# Interface edits in a minibinder against a Tatumella phage protein

The target is a phage protein from Tatumella, and the sequence used here may be a single domain of it. Its binding site is mostly helical, with a hydrophobic patch of leucine, valine and isoleucine, a short adjoining loop and charged residues at the edges.

Target sequence: MRRNKQEKLTESVLGEAVISLLEVNAPLNGSTLANCIKHMITVEVNPERSHALCCALAEVKASLSSAREADSVKTSAIPAFKDIKKH

Starting minibinder, 91 residues: QTLLEFLRKFMEEIIEVLKSEDADREQIVILKIVSPRVIRYIVEKLAEELSGDDKEKLEKQLEFFEKNLLNGGGDIREAFEGFLDFLDRKA

Here is the predicted structure of the unmutated complex.
């Protein structure tokens, strides 16, 4: 399993965000996660972690936008997701 | 309060979403982009606290789980349930 430093940091900050939500029994969804990450960005002082947080936030926001459009597009969107790895 | 408890709780949330026929679109985001990364993070942190056979078993379970998820064609729900069962056996 190869993970570069950036990918490992992104996993770390995502894990920290989810743990924070679980700790207070907050709902786990894209919106609560995005808000949690946004808050973490405001207090992060390490530039590499701040970058990872911004990347994680951008990914979550992009996926939320795609999920809302998938609600309007039935089965067509699902095949597109399966092909992401093959691009 | 422990990493194990958080991992179990997170996996239970994911399993509940997988069992639901009307999963929230925002919960689907958790499934697709977040769950593999978070699980790997927590498992690697747990592994740092373990040694010997327990550590090796946990790391192997993670690899098995990741292969099922990354291939996309495995039993995703069964992978989560199997990992949770593995965690429940931890004393």

All structures and effects on binding are computed estimates, not measurements.

In the starting design, binder helix 1 lays Phe6 and Phe10 against the patch formed by target Val18, Ile19, Leu22 and Leu28. Binder helix 2 runs across the site, from target Ala67 and the loop near Asn29 at one end to target Glu11 and Arg3 at the other. Each mutant is built from and compared with the working design, the best so far, and its edits are carried forward only where stated.

## The hydrophobic patch and its borders

F10I/R25D is predicted to impair binding. Binder Phe10 rests against target Val18 and Leu28, whereas isoleucine touches Val18 and Leu22 and no longer reaches Leu28. Binder residue 25 moves from target Ala67 to Arg68, and the backbone hydrogen bond from binder Glu26 to target Gly30 disappears. The shorter reach of isoleucine may matter, although either edit could be responsible.

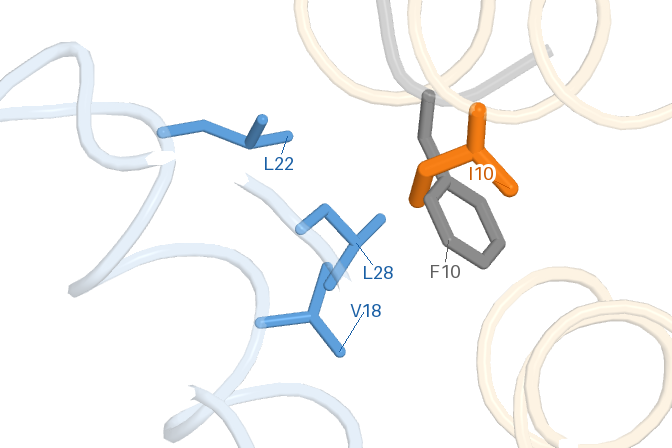
F10I beside target Val18, Leu22 and Leu28, with the old side chain in gray, the new one in orange and target residues in blue. Dashes in these pictures mark polar contacts in a single prediction; a bond that most other predictions lack is treated as absent in the text.

Provided E26D/R37A is present, the binder's hold on the target is predicted to loosen. Binder Glu26 hydrogen-bonds to target Gly30 and Ser31. Aspartate, one methylene shorter, gives up these bonds for a salt bridge with target Arg68. Alanine at binder position 37 keeps contact with target Glu11 but loses Leu14. The new charge pair apparently does not repay these losses.

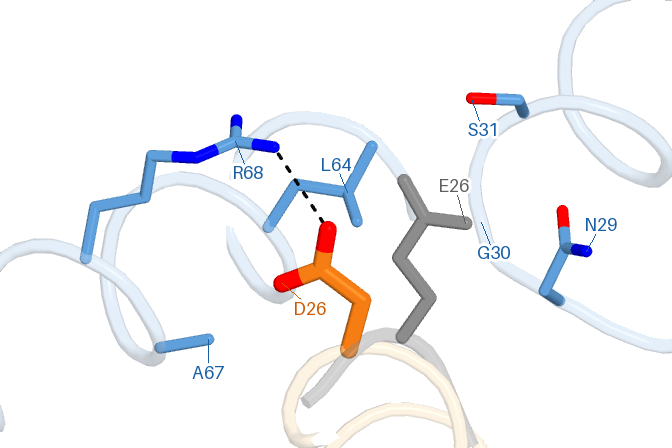
E26D with target Asn29, Gly30, Ser31, Leu64 and Arg68.

Per the model, L3E/I42Q is expected to lower affinity for the target. Binder Ile42 lies against target Ile19, which binder Leu3 also grazes, and neither polar replacement keeps a steady contact. Binder Lys9 also loses its hydrogen bond to target Asn25. Uncovering the hydrophobic Ile19 plausibly outweighs the contacts gained elsewhere.

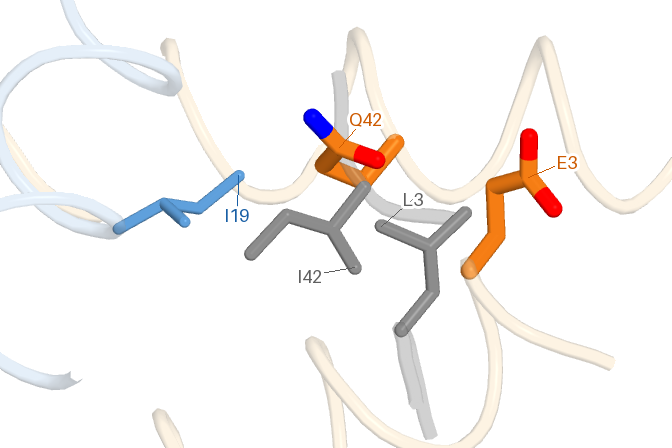
I42Q and L3E around target Ile19.

The F10H/E13I/Q27M/R40E mutant is expected to bind far more weakly than the working design. The model cannot place it reliably, so its contacts are unknown. Histidine brings polarity to a position facing target Val18 and Leu28, which may be costly. R40E should relieve repulsion from target Arg3, but any such benefit fails to rescue the combination.

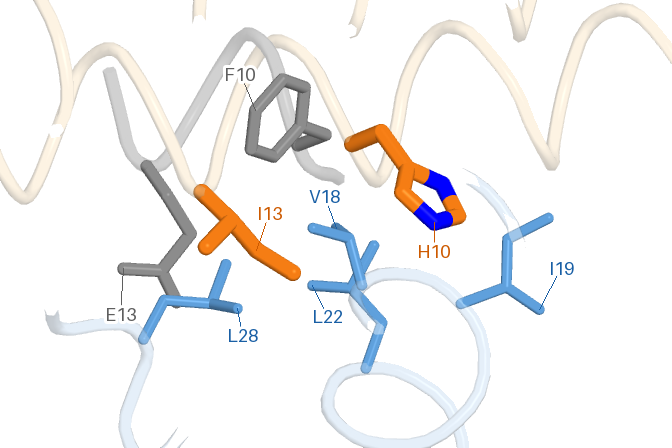
F10H and E13I, laid onto the working design's pose, with target Val18, Ile19, Leu22 and Leu28.

The predicted annotation for F6I/I33Y is affinity-enhancing. Binder Ile6 covers target Ile19, Leu22 and Glu23 as phenylalanine does, so a ring seems unnecessary here. Tyrosine at binder position 33 retains target Ser63 and leaves Glu59, while binder Gln1 gains a hydrogen bond to the backbone of target Glu23. These modest changes do not show which edit helps. Both are carried forward into the working design.

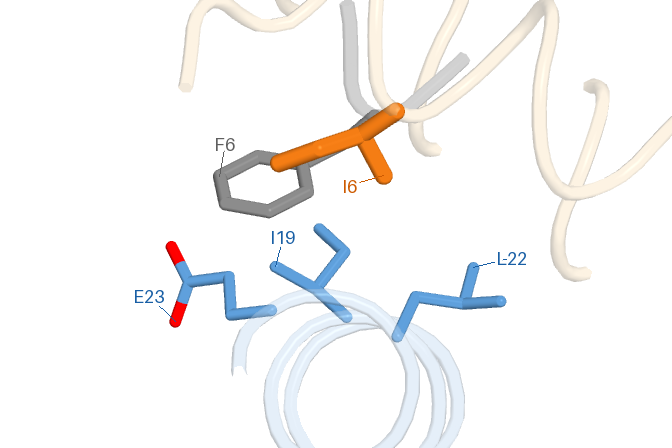
F6I against target Ile19, Leu22 and Glu23.

## The start of helix 2 and the face of helix 1

R25W/V29L is predicted to weaken binding. Tryptophan at binder position 25 removes a positive charge near target Arg68 and spreads over Leu64, Arg68 and Asp71. Leucine at binder position 29 keeps valine's partners, target Ser63 and Leu64. However, binder Glu26 loses its hydrogen bonding to target Gly30, suggesting that the added bulk displaces this end of the helix.

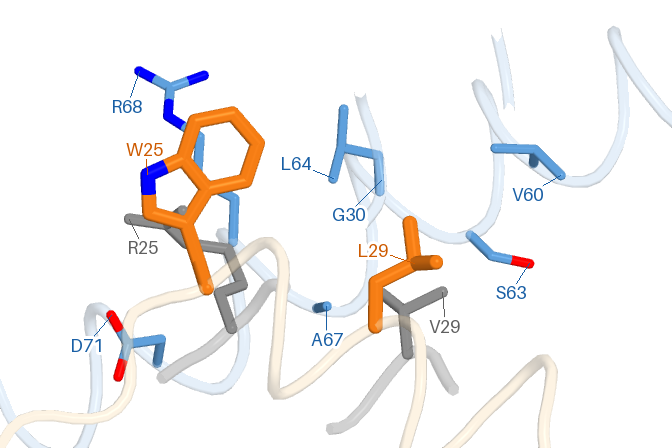
R25W and V29L with target Gly30, Ser63, Leu64, Arg68 and Asp71.

With K9N/E13L/E26L/R40F present, the binder's hold is expected to loosen greatly. No dependable arrangement of the complex emerges. In the working design, binder Lys9 hydrogen-bonds to target Leu22 and Asn25, and binder Glu26 to target Gly30 and Ser31. A leucine side chain cannot form such bonds, which is one possible cause among several.

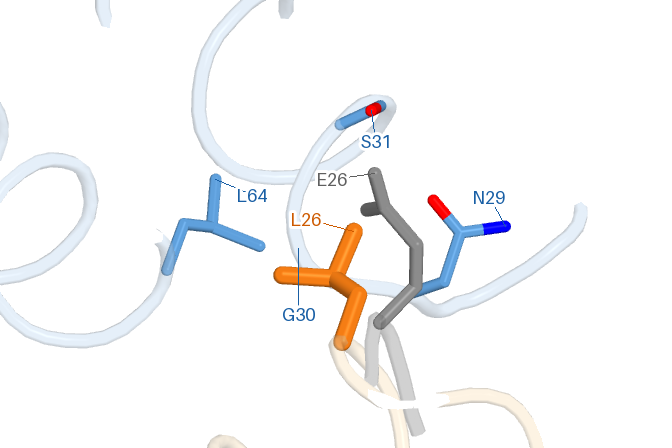
E26L, superimposed on the working design's pose, with target Asn29, Gly30, Ser31 and Leu64.

According to the model, Q1K/I6V/F10P/E13Q sharply lowers predicted affinity. The binder's position becomes uncertain, leaving only the old contacts as a guide. Proline removes the ring that spans target Val18, Leu22 and Leu28, and it may also disrupt helix 1 because it lacks a backbone amide hydrogen. Valine at binder position 6 further trims the same hydrophobic face.

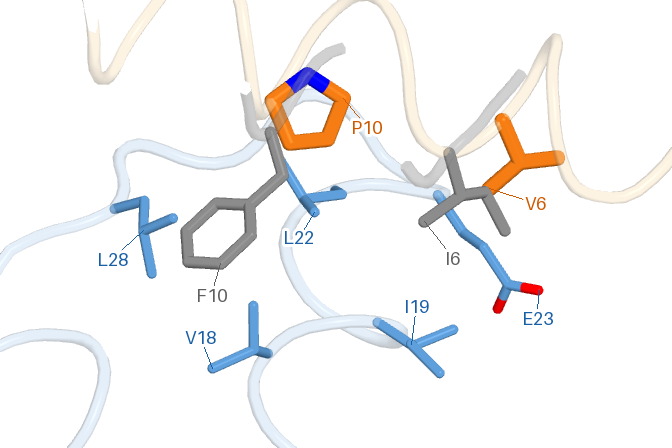
F10P and I6V, laid onto the working design's pose, with target Val18, Ile19, Leu22, Glu23 and Leu28.

The K9Q/R25E/E26D/R37Q mutant is predicted to show weaker binding than the working design. Binder Gln9 preserves lysine's contacts, Asp26 keeps part of glutamate's hydrogen bonding, and Glu25 gains a salt bridge with target Arg68. Against this, the neutral glutamine at binder position 37 loses the salt bridge that arginine makes with target Glu59, and binder Gln1 releases target Glu23. These losses may outweigh the better charge match.

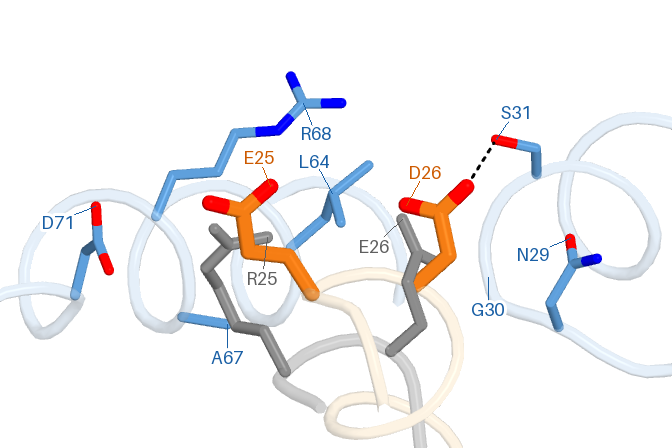
E26D and R25E with target Asn29, Gly30, Ser31, Ala67 and Arg68.

## The central packing surface and its flanks

I30F/R37K is annotated as strongly affinity-reducing in the prediction. Phenylalanine at binder position 30 touches target Leu28, Asn29 and Leu33, as isoleucine does. Binder Lys37 keeps the salt bridge with target Glu59 while trading Glu11 for Leu14. Nearby, binder Glu26 slips off target Asn29. The ring may be too bulky, but the contacts do not explain so large an effect.

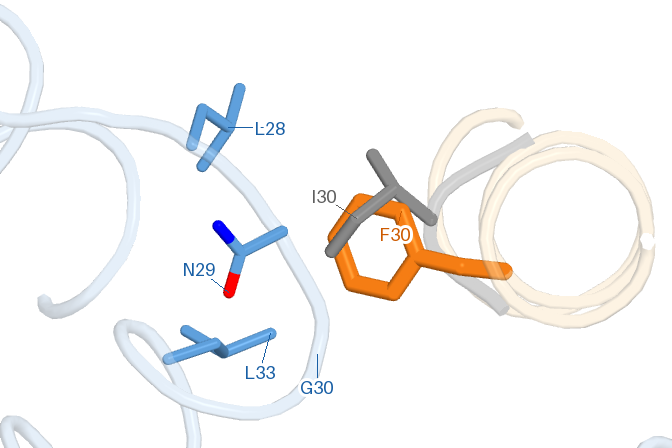
I30F among target Leu28, Asn29, Gly30 and Leu33.

Q1F/F10L/E26I/I42L is expected to impair binding severely. The mutant has no trustworthy placement on the target. It lacks both the aromatic ring at binder position 10 and the carboxylate at position 26, beside target Ser31. Either loss could contribute, as could the altered branching of binder residue 42 over target Ile19.

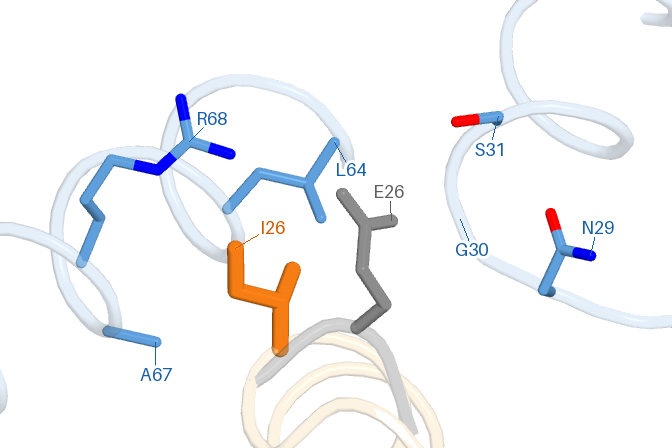
E26I with target Asn29, Gly30, Ser31, Leu64 and Arg68.

Once V29R/R40Y is present, the modelled hold on the target loosens greatly. Binder Val29 normally fits against target Ser63 and Leu64, where a long, charged arginine may be hard to accommodate. Tyrosine at binder position 40 removes a like charge near target Arg3, yet the model finds no convincing way to dock the mutant.

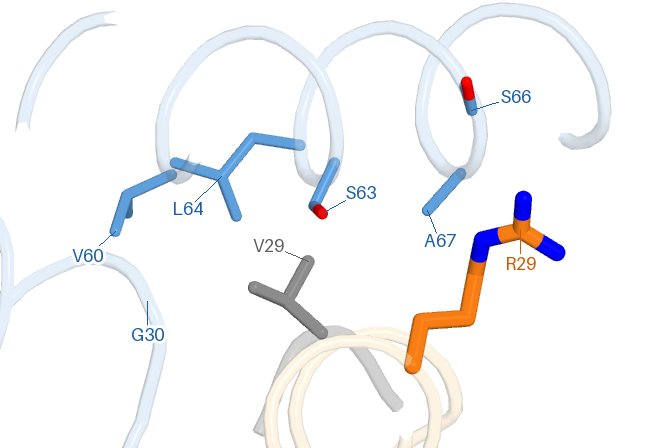
V29R with target Gly30, Val60, Ser63, Leu64 and Ala67.

Per the model, L3Q/R25L lowers predicted affinity by a wide margin. Binder Leu25 keeps arginine's contacts with target Ala67 and Arg68 without the repulsion, and binder residue 3 loses only a glancing contact with target Ile19. Hydrogen bonds from binder Gln1 and Glu26 to the target backbone also disappear. The local changes seem too small to account for the outcome.

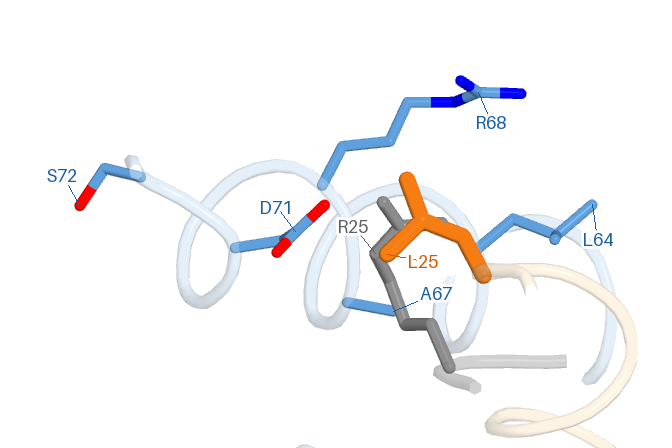
R25L beside target Leu64, Ala67, Arg68 and Asp71.

The F10Y/V29A mutant is predicted to show much weaker binding than the working design. Binder Tyr10 still meets target Val18, Leu22 and Leu28, but it brings a hydroxyl to this nonpolar patch. Binder Ala29 keeps target Ser63 and falls short of Leu64, and the whole binder shifts. The added polarity, the lost packing or both may be responsible.

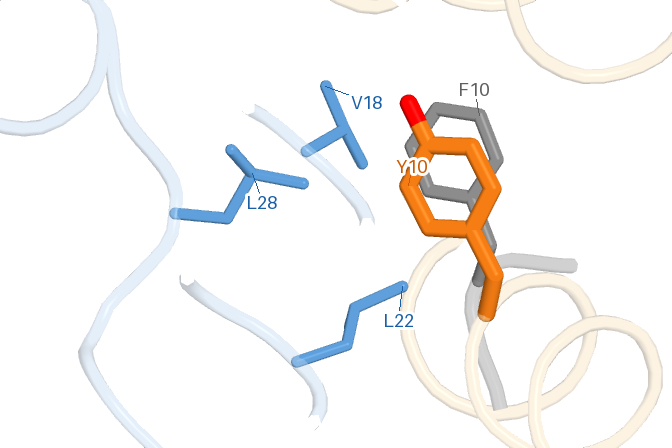
F10Y against target Val18, Leu22 and Leu28.

## Helix 2 and the charged edges

The predicted annotation for R25E/Y41D is affinity-neutral. Binder Glu25 forms a salt bridge with target Arg68 but also approaches the like-charged Asp71. Aspartate at binder position 41 gives up tyrosine's packing against target Ser12, Gly15 and Ile19 and only skims the surface, while binder Arg37 gains a salt bridge with target Glu11. Gains and losses may cancel, and the working design is unchanged.

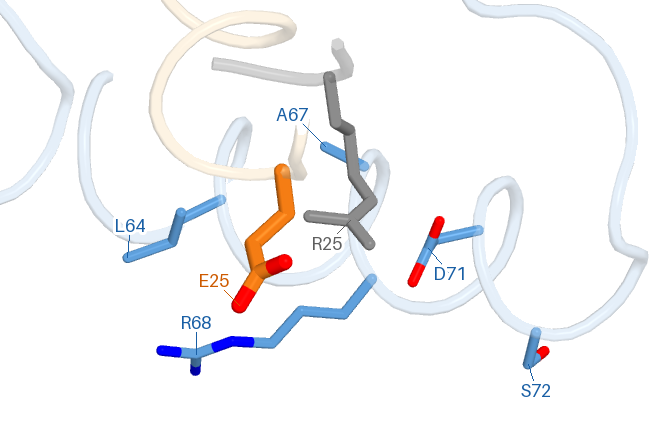
R25E with target Ala67, Arg68 and Asp71.

Y33F/V34L/R40Y/E44Y is predicted to impair binding greatly. The complex is too uncertain for new contacts to be read. Tyrosine cannot replace the salt bridge between binder Glu44 and target Arg3, and leucine may crowd the space that binder Val34 fills against target Leu14 and Leu33. Neither explanation is tested separately.

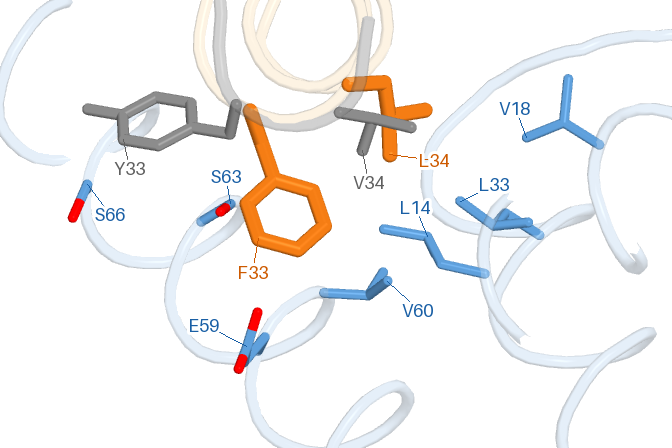
Y33F and V34L with target Leu14, Val18, Leu33, Glu59 and Ser63.

Provided R8I/Q27N/Y41D/K45R is present, the binder's hold is predicted to tighten. Two binder positions that lack steady contacts now engage: Asn27 rests on target Asn29 and hydrogen-bonds to the backbone of Gly30, and Arg45 hydrogen-bonds to the backbone and side chain of target Ser12. Binder Asp41 exchanges tyrosine's contacts for target Glu11, and binder residue 8 stays off the interface.

The binder also shifts, so that its Arg25 leaves target Arg68 and its Glu26 forms a salt bridge there instead. New hydrogen bonds at both ends of helix 2 and better charge pairing plausibly explain the gain, although no single edit can be credited. All four are carried forward.

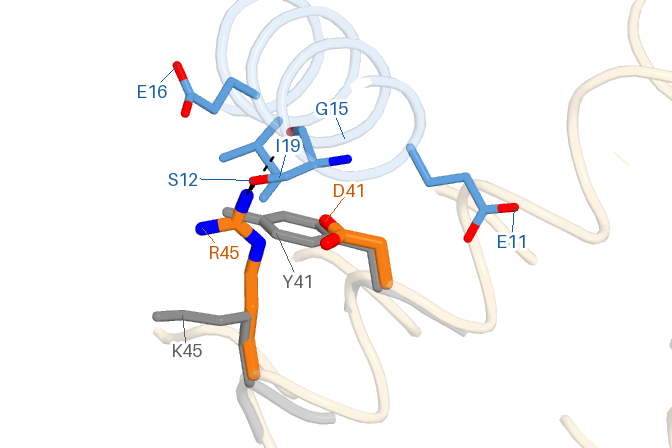
Y41D and K45R with target Glu11, Ser12, Gly15, Glu16 and Ile19.

By the model's estimate, I30L/D54A is expected to lower affinity. In the shifted working design, binder Ile30 nestles against target Gly30, Ser63 and Leu64, whereas leucine touches only target Leu28. Binder residue 54, in helix 3, has no steady target contact in either form. A preference for isoleucine's branching is the likelier explanation, though an indirect effect of D54A remains possible.

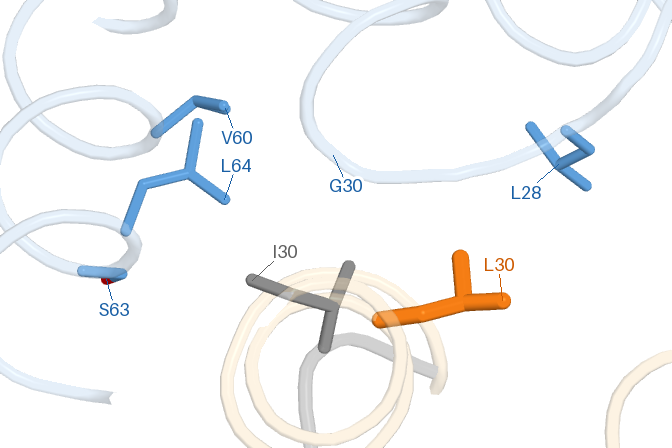
I30L with target Leu28, Gly30, Val60, Ser63 and Leu64.

## The whole interface

The best design overall carries F6I/R8I/Q27N/I33Y/Y41D/K45R. It is predicted to bind far better than the starting design, and its interface is modelled with confidence.

Final sequence: QTLLEILIKFMEEIIEVLKSEDADRENIVILKYVSPRVIRDIVERLAEELSGDDKEKLEKQLEFFEKNLLNGGGDIREAFEGFLDFLDRKA

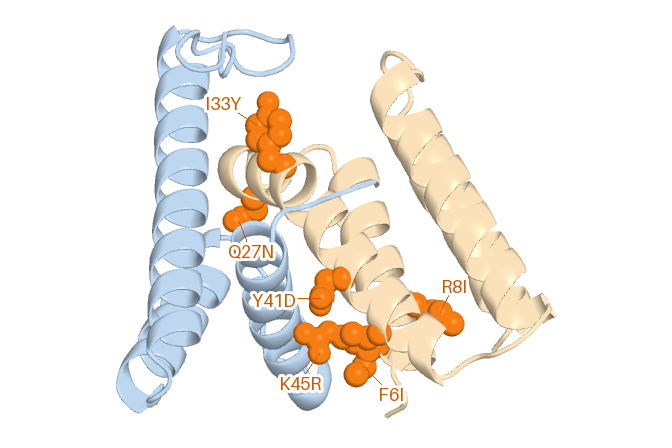
The final complex, with the target in pale blue, the binder in pale orange and side chains that differ from the start as orange spheres.

The predictions favor a closely fitted hydrophobic center, although every mutant combines edits and preferences at single positions are therefore inferred. On binder helix 1, Phe10 spans target Val18, Leu22 and Leu28, and isoleucine suffices at position 6. On binder helix 2, the compact, branched Val29, Ile30, Val34, Val38 and Ile42 supply the packing, with Ile42 covering target Ile19.

Around this center, the predictions favor polar side chains with specific partners. Binder Lys9, Asn27 and Arg45 hydrogen-bond to target Asn25, Gly30 and Ser12, respectively. Binder Arg25, Glu26, Arg37 and Glu44 pair in turn with target Asp71, Arg68, Glu59 and Arg3.

The predictions disfavor mutants that replace binder Phe10, change the size or branching of Val29 or Ile30, shorten Glu26 or Arg37, make position 26 hydrophobic, or make position 42 polar. Removing an apparent repulsion is no assurance of a gain: every mutant lacking binder Arg40 is predicted to bind far more weakly, even though that residue sits close to target Arg3.